Mutating an antibody Fv against a MafI family immunity protein

The target is a MafI family immunity protein from Pantoea, or possibly one domain of it: MDINDEIREFGEGLKDRLEPSLVDFALGYLGFSENVVAFETLCDHIADHDVVISKGEYTQVLKIVNDLGLEIDSRYTYINPEK

The starting Fv, with VH and VL each numbered sequentially, is: VH: DVQLQESGPSLVKPSQTLSLTCSVTGDSITKDPWSWIRKFPGNRLEYMGFVKKGGKTYYNPSLKSRISITRDTSKNQYYLDLNSVTTEDTATYYCANVDKGYWGQGTLVTVSA VL: DIVLTQSPATLSVTPGNSVSLSCRASQSVEILLHWYQQKSHESPRLLIKYATQLMSGIPSRFSGSGSGTDFTLSINSVETEDFGMYFCQQLFEKPFTFGGGTKLEIK

Predicted complex (target, then binder):
Amino acid sequence: MDINDEIREFGEGLKDRLEPSLVDFALGYLGFSENVVAFETLCDHIADHDVVISKGEYTQVLKIVNDLGLEIDSRYTYINPEK
Amino acid sequence: DVQLQESGPSLVKPSQTLSLTCSVTGDSITKDPWSWIRKFPGNRLEYMGFVKKGGKTYYNPSLKSRISITRDTSKNQYYLDLNSVTTEDTATYYCANVDKGYWGQGTLVTVSA
Amino acid sequence: DIVLTQSPATLSVTPGNSVSLSCRASQSVEILLHWYQQKSHESPRLLIKYATQLMSGIPSRFSGSGSGTDFTLSINSVETEDFGMYFCQQLFEKPFTFGGGTKLEIK
Repeated sequence: MDINDEIREFGEGLKDRLEPSLVDFALGYLGFSENVVAFETLCDHIADHDVVISKGEYTQVLKIVNDLGLEIDSRYTYINPEK
Repeated sequence: DVQLQESGPSLVKPSQTLSLTCSVTGDSITKDPWSWIRKFPGNRLEYMGFVKKGGKTYYNPSLKSRISITRDTSKNQYYLDLNSVTTEDTATYYCANVDKGYWGQGTLVTVSA
Repeated sequence: DIVLTQSPATLSVTPGNSVSLSCRASQSVEILLHWYQQKSHESPRLLIKYATQLMSGIPSRFSGSGSGTDFTLSINSVETEDFGMYFCQQLFEKPFTFGGGTKLEIK
């Protein structure tokens, strides 16, 4: 699965908890070859709208961070699951 | 250079509210999450919660009914209120930004009759 | 809550020797683990973030390794200023719990 498919799959899975228009806005960046911007925008939306994600979804986040060559920082640390 | 400084009373009576202020200089509190953490006698650390962008908060479920974290961005300060304290709340209280590694010097609060 | 178990509780070492400190998590935290040093009457000092990333200003004799559930902080050629408490903290799942600490002391 290429990285754009990973980002799209992650984003589509959020539509039951995040306004679909916000997800589609972020995923729109994939059409401009801006996969980092697309993914970062999804994560910012999760944080800004207090979306709860599962441990499995957080593992997807960490995998995408690694596959994009990004560094882990507060953008990703604070969208993590709660218990 | 970034500095965090806790301030507030060092002695609080049981059943009262423990109230602390964290004053931050050298960085703005508006964007990042900013935390409260306490260290009990015996070196046990407990993550209490944070306040972040928009004034949104997270509270450790162990404290949820008793804890409130607020901020005043115009003063670049954030606050801890812990209600209905008991002697088990005696600890050194730290304000911190854990991702950036910023910590205040800590303030010992003793809860005693 | 994720429990972090640090061992040993106390580690006695002669300056110049190397040591390894262990932190084990009750479930996988991926690489989301920080290491702190805390000396008497001081606040915690972040040494290593995200398992392996050395913080600016921390001597290169400190290093971190591991992922998942098993993590190690290594200190090559311990110096006298290294004595104190060491804590790990996980950031995989709120609340961001800490380990019980390892005391590093002079032998």

All structures and binding outcomes here are computer predictions, not measurements.

The first design carries VL Glu93Met in CDR-L3, and it is predicted to perform better against the target than the starting Fv. Glu93 forms a salt bridge with target Lys55 and packs on target Glu82 and Lys83. Methionine gives up the bridge and lies against target Pro81 and Glu82, while VL Tyr50 gains packing on target Thr77. A neutral, flexible side chain may sit more comfortably beside a proline and an acid. This design becomes the current lead.

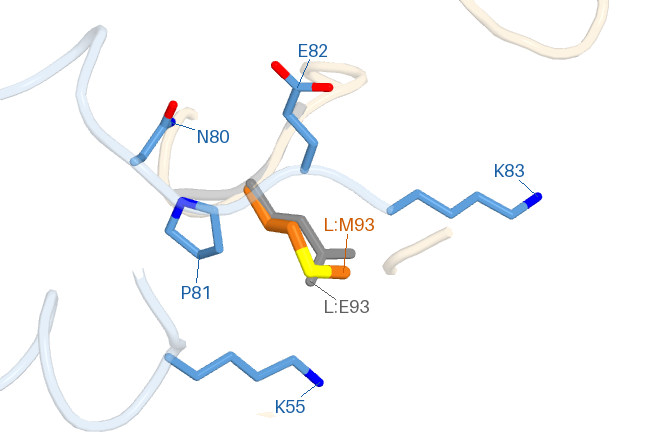
VL Glu93Met near target Lys55 and Asn80 to Lys83, with the old side chain gray, the new one orange and target residues blue. These views use one predicted model apiece and draw its polar contacts as dashes; a bond that most other predictions lack is treated as absent in the text.

The next design combines VH Phe50Leu, Lys56Asn and Tyr58Asn in CDR-H2 with VL Phe92Gln, and its predicted binding is far weaker than that of the current lead. In the lead, VH Phe50 rests on target Tyr78, VH Lys56 pairs with target Asp50, VH Tyr58 packs on target Glu82, and VL Phe92 covers target Tyr58 and Leu62. The variant has no reliable pose. Losing so much aromatic surface along with a charge pair is a plausible cause, but no single mutation can be blamed.

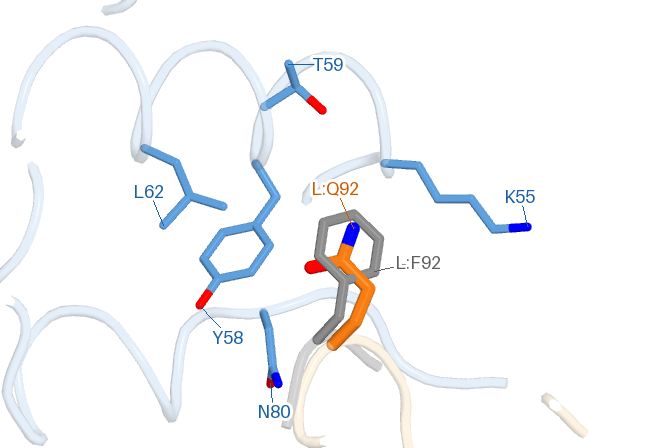
VL Phe92Gln, with the variant laid onto the earlier design's pose, near target Lys55, Tyr58, Leu62 and Asn80.

For VL Phe92Val alone, the predicted outcome is a large loss of affinity. Valine still touches target Tyr58, but loses phenylalanine's packing on target Leu62 and its backbone hydrogen bond to target Asn80. VH Lys53 gains a salt bridge to target Asp48, which does not compensate. Hydrophobicity alone seems insufficient at VL 92, where a short, branched side chain cannot span what a ring does.

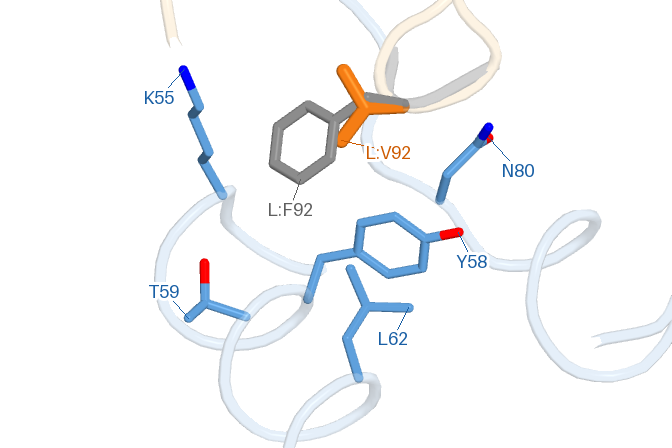
VL Phe92Val beside target Tyr58, Leu62 and Asn80.

When VH Asp99Asn and VL Leu91Val are introduced, the modelled complex is weaker. At VH 99, in CDR-H3, both side chains only graze the target around Ser74 and Thr77. VL 91 keeps its backbone hydrogen bond to target Asn80, while VL Leu32 loses its packing on target Ile72. That loss may contribute, but the two mutations cannot be separated here.

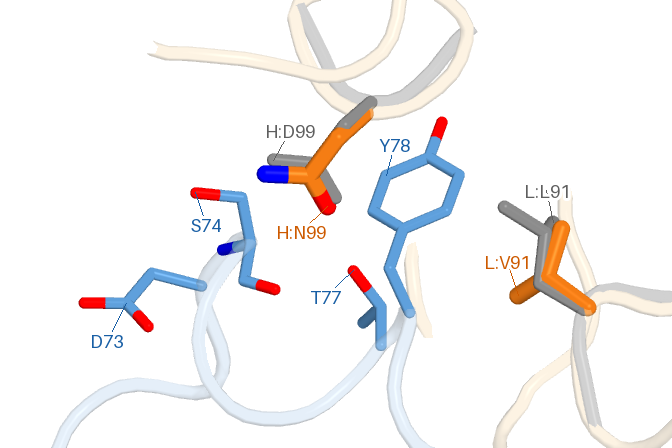
VH Asp99Asn and VL Leu91Val, with target Asp73, Ser74, Thr77 and Tyr78.

The VH Pro33Glu variant, altered in CDR-H1, is predicted to perform worse than the current lead. Glutamate packs on target Tyr78 as proline does, yet contacts fade elsewhere: VH Lys56 loses its hydrogen bond to the backbone of target Asp48, and VL Leu32 and Tyr50 stop packing on target Ile72 and Thr77, respectively. A longer, charged side chain against this ring may unsettle the wider fit.

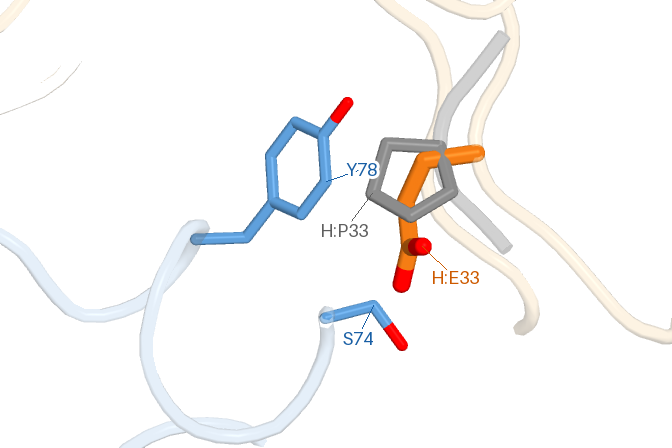
VH Pro33Glu beside target Ser74 and Tyr78.

With VH Pro33Asp and Asp99Gly together, binding is computed to be weaker than that of the current lead. Asp33 only brushes target Tyr78, where proline packs, and Gly99 trades aspartate's faint contacts for no steady contact at all. VH Lys52 moves onto Tyr78, but VL Phe96 leaves it. The pair probably covers this ring less well, so the lead still carries only VL Glu93Met.

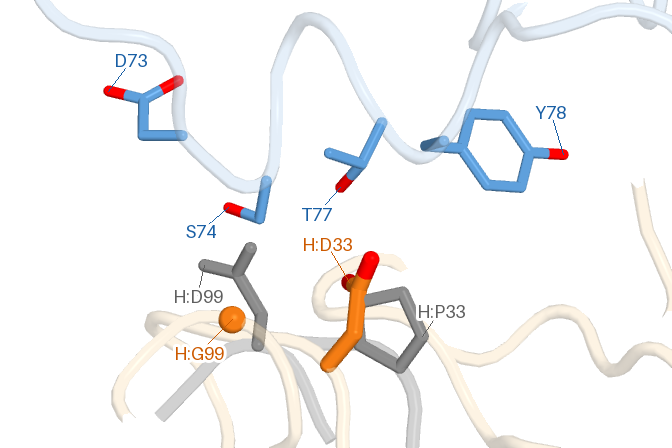
VH Pro33Asp and Asp99Gly, with target Asp73, Ser74, Thr77 and Tyr78.

For VH Phe50Val with VL Phe92Tyr, the prediction is a gain of affinity. Valine keeps phenylalanine's contact with target Tyr78. VL Tyr92 retains the packing on target Tyr58 and the backbone hydrogen bond to target Asn80, but touches target Pro81 instead of Leu62. VH Asp99 gains a hydrogen bond to target Thr77, while VL Leu91 and Lys94 each lose one to Asn80. The Fv appears to settle slightly differently, and both mutations pass into the current lead.

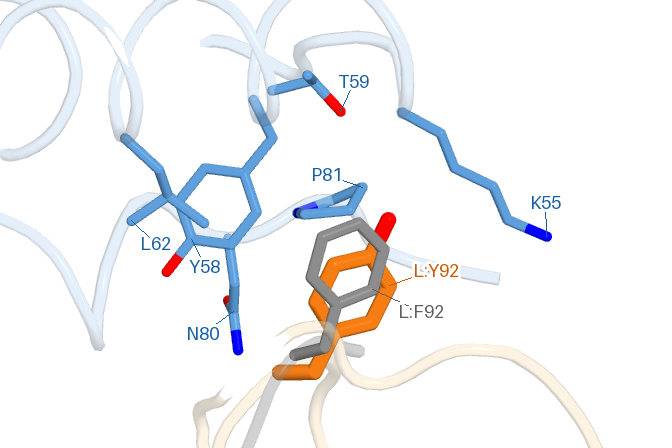
VL Phe92Tyr among target Lys55, Tyr58, Leu62, Asn80 and Pro81.

When VH Pro33Lys and VL Tyr92Ile are introduced, the predicted complex is much weaker. In the lead, VH Pro33 lies against target Ser74 and Tyr78, and VL Tyr92 against target Tyr58 and Pro81. The variant settles into no dependable pose. Either a long, charged residue at the first site or the missing ring at the second could be responsible.

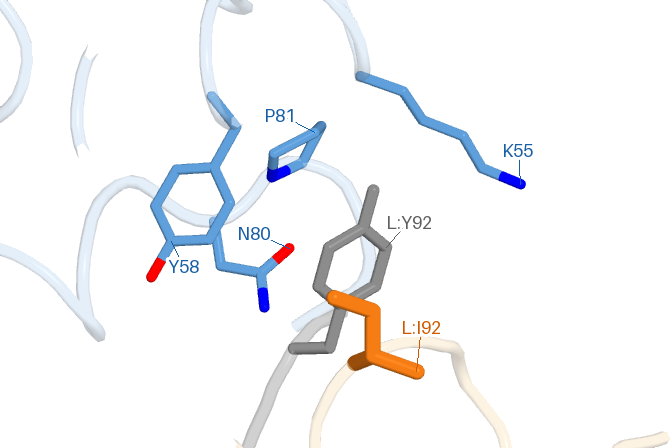
VL Tyr92Ile near target Lys55, Tyr58, Asn80 and Pro81.

A design with VH Asp32Glu, Pro33Ile and Ser35Arg plus VL Leu91Asp is predicted to perform far worse than the current lead. Of the original residues, only Pro33 packs firmly, with the others skimming the target between Ser74 and Asn80. The new complex cannot be placed with confidence. Extra bulk and charge near target Tyr78 may be hard to accommodate, though the individual effects are unknown.

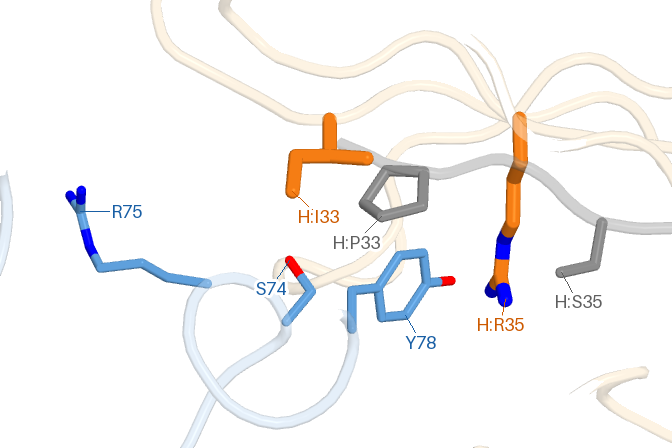
VH Pro33Ile and Ser35Arg near target Ser74, Arg75 and Tyr78.

With the reversion VL Tyr92Phe, predicted binding is far weaker than that of the current lead. The ring shifts from target Pro81 back to Leu62, keeping its contacts with target Tyr58 and Asn80. VH Tyr58 and VL Leu91 even regain contacts, so the interactions do not readily explain the drop. The comparison does show that, alongside VH Val50 and VL Met93, the predictions prefer tyrosine here.

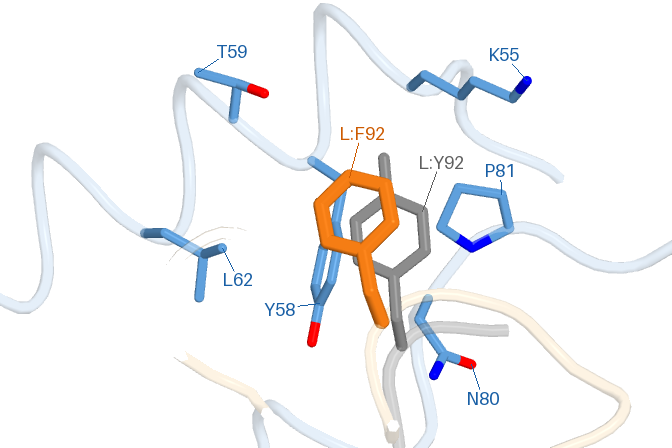
VL Tyr92Phe among target Tyr58, Leu62, Asn80 and Pro81.

For VL Tyr92Ile with Lys94Tyr, the computed outcome is a large loss of affinity. Ile92 keeps target Tyr58 and Asn80 but misses Pro81, and VL 94 moves from packing on target Asn80 to packing on Glu82. VH Lys52 gains a salt bridge to target Glu82, while VH Lys56 loses its bridge to target Asp50. Reshaping CDR-L3 at both positions seems to disturb contacts well beyond the loop.

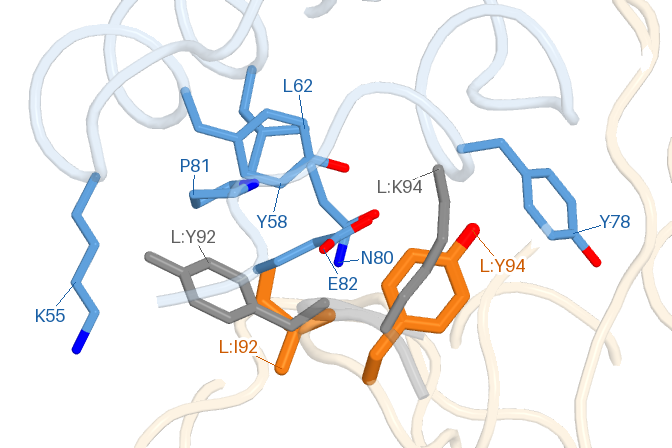
VL Tyr92Ile and Lys94Tyr, with target Tyr58, Asn80, Pro81 and Glu82.

When VL Leu32Phe is introduced in CDR-L1, the modelled complex is much weaker. Leucine fits against target Tyr58 and Ile72, whereas the phenylalanine variant yields no trustworthy pose. This hydrophobic site probably lacks room for a larger, rigid ring.

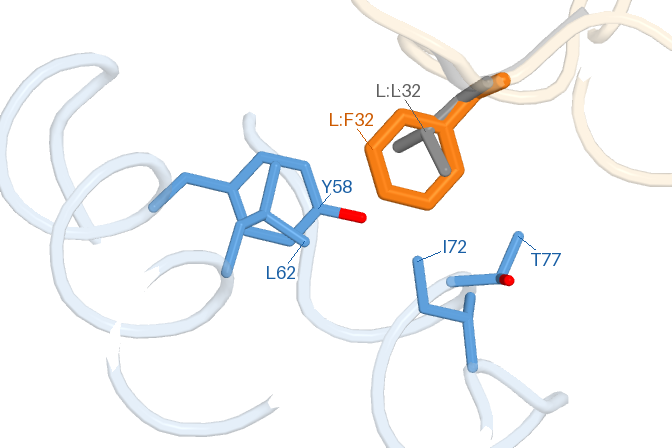
VL Leu32Phe near target Tyr58, Leu62, Ile72 and Thr77.

The VL Glu30Ile variant, also in CDR-L1, is expected to perform worse than the current lead. Glutamate both packs on target Leu62 and hydrogen-bonds to target Thr59, while isoleucine keeps only the packing. The edge of this hydrophobic patch seems to suit a side chain with a carbon stem and a polar tip.

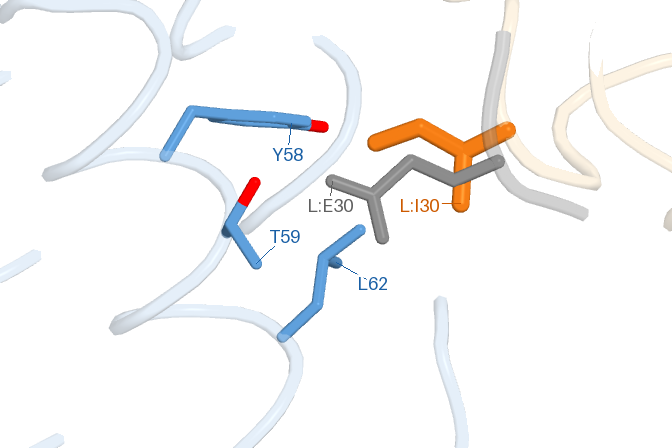
VL Glu30Ile beside target Tyr58, Thr59 and Leu62.

With VH Pro33Leu and VL Tyr92Glu, binding is predicted to be far weaker than that of the current lead. The mutations replace the proline on target Ser74 and Tyr78 and the ring on target Tyr58 and Pro81, and no convincing pose emerges. An acid is probably a poor substitute for aromatic packing, although the larger leucine may also contribute. The lead keeps VH Val50 with VL Tyr92 and Met93.

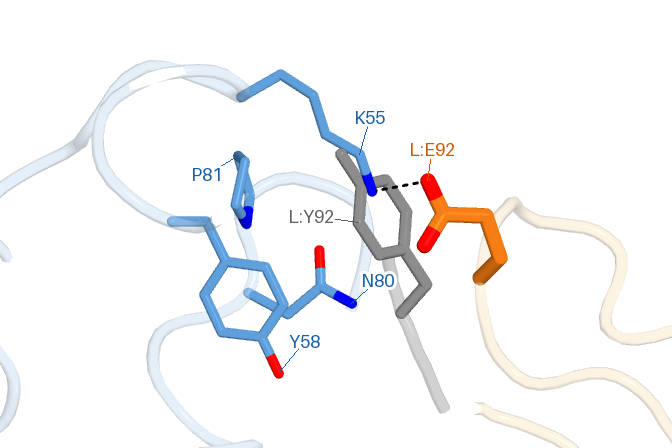
VL Tyr92Glu near target Lys55, Tyr58, Asn80 and Pro81.

For VH Pro33Val and Asp99Asn with VL Tyr92Phe and Met93Glu, the predicted outcome is a gain of affinity. Val33 keeps proline's packing on target Tyr78, though not on Ser74. Asp99 already hydrogen-bonds to target Thr77, but Asn99 engages its backbone as well and packs on Tyr78, plausibly because an amide can donate hydrogen bonds as well as accept them. VH Asp32 also joins in on Tyr78, as VH Val50 leaves it. VL Phe92 exchanges target Pro81 for Lys55 and Leu62 while staying on Tyr58, and VL Glu93 restores the salt bridge to Lys55.

All four mutations enter the current lead, and none can take the credit alone. Asn99 and the return to Phe92 each appear in earlier designs with weaker predicted binding, so their value seems to depend on the surrounding residues.

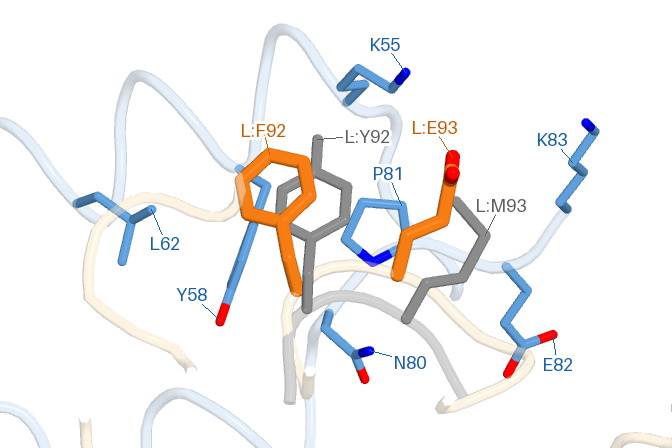
VL Tyr92Phe and Met93Glu, with target Lys55, Tyr58, Leu62 and Asn80 to Lys83.

When VH Lys53Ser is introduced with VL Phe92Trp, Glu93Gln and Pro95Asp, the computed complex is much weaker. The mutations remove the charges that pair VH Lys53 with target Asp48 and VL Glu93 with target Lys55. They also enlarge the ring on target Tyr58 and Leu62 and replace a proline that only grazes target Lys83 but may shape CDR-L3. With no reliable pose, these possible causes cannot be told apart.

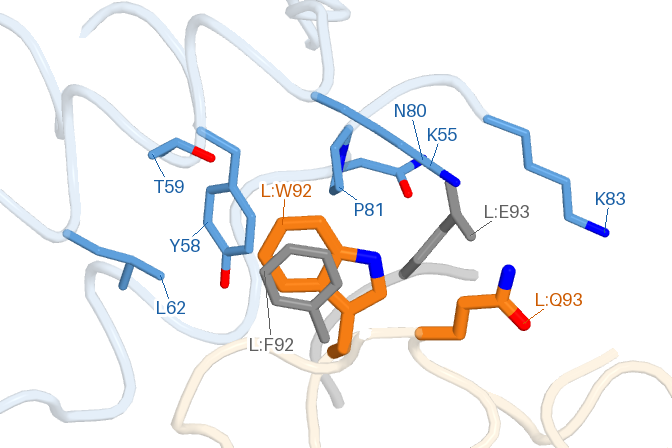
VL Phe92Trp and Glu93Gln near target Lys55, Tyr58, Leu62, Pro81 and Lys83.

The VL Tyr50Trp variant, in CDR-L2, is predicted to perform worse than the current lead. Tyrosine packs on target Ile72, Asp73 and Thr77 and hydrogen-bonds to Thr77 and the Ser74 backbone. Tryptophan still packs on Ile72 and Thr77, but hydrogen-bonds to the Ile72 backbone instead, while VL Gln53 loses its own bond there. The smaller ring with its hydroxyl appears to match this partly polar surface better.

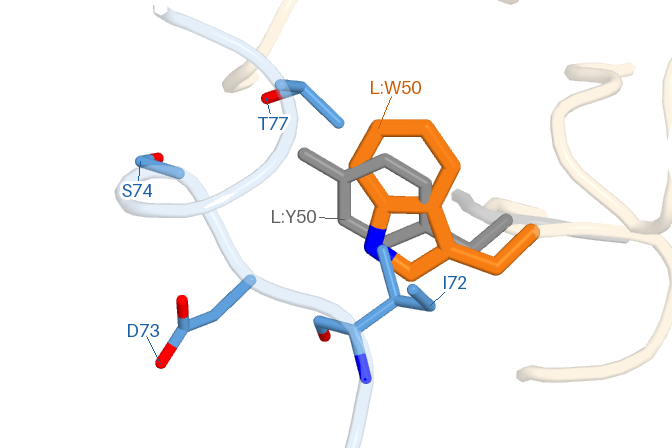
VL Tyr50Trp beside target Ile72, Asp73, Ser74 and Thr77.

With VH Tyr58Arg, predicted binding is far weaker than that of the current lead. Arginine keeps tyrosine's packing on target Glu82 and its hydrogen bond to the target Lys83 backbone, and adds a salt bridge to Glu82. However, VL Lys94 loses its bridge to that same acid, and VH Asn99 and VL Gln53 lose hydrogen bonds to the target backbone. The new charge may simply compete for an occupied partner, though that hardly accounts for so large a drop.

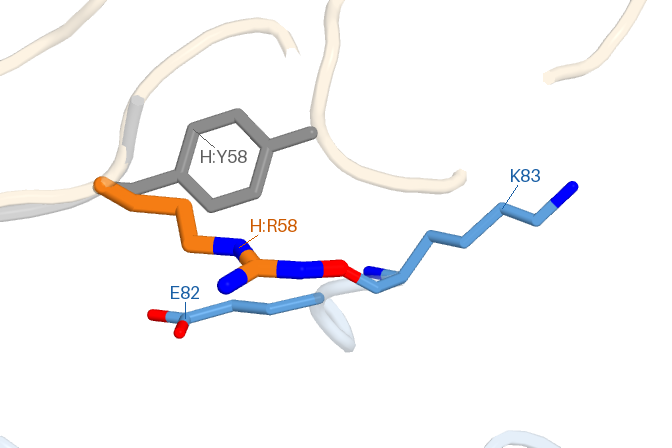
VH Tyr58Arg beside target Glu82 and Lys83.

The best design overall carries VH Pro33Val, Phe50Val and Asp99Asn, with VL back at its starting sequence. Its interface is modelled with confidence, and it is predicted to bind far better than the starting Fv.

Its sequences are: VH: DVQLQESGPSLVKPSQTLSLTCSVTGDSITKDVWSWIRKFPGNRLEYMGVVKKGGKTYYNPSLKSRISITRDTSKNQYYLDLNSVTTEDTATYYCANVNKGYWGQGTLVTVSA VL: DIVLTQSPATLSVTPGNSVSLSCRASQSVEILLHWYQQKSHESPRLLIKYATQLMSGIPSRFSGSGSGTDFTLSINSVETEDFGMYFCQQLFEKPFTFGGGTKLEIK

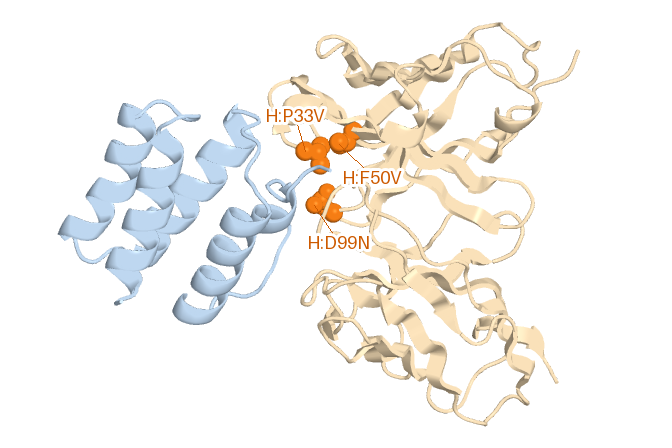
The whole final complex, with the target pale blue, the Fv pale orange and side chains that differ from the start as orange spheres.

The predictions favor a binder that covers the target's patch of Tyr58, Leu62 and Ile72 with well-sized side chains. That means leucine at VL 32, glutamate at the edge at VL 30, and phenylalanine or tyrosine at VL 92, depending on the rest of the design. Around target Thr77 and Tyr78, they favor compact valine or proline at VH 33 and hydrogen-bonding side chains, namely tyrosine at VL 50 and, in the final combination, asparagine at VH 99.

The best model also holds the target's tail, Asn80 to Lys83, through the CDR-L3 backbone and VH Tyr58. It pairs VH Lys53 with target Asp48, VH Lys52 and VL Lys94 with target Glu82, and VL Glu93 with target Lys55, although methionine also serves at VL 93 in earlier leads. The predictions argue against nonaromatic residues at VL 92, charges at VH 33, larger rings at VL 32 or 50, and a further positive charge aimed at target Glu82 from VH 58.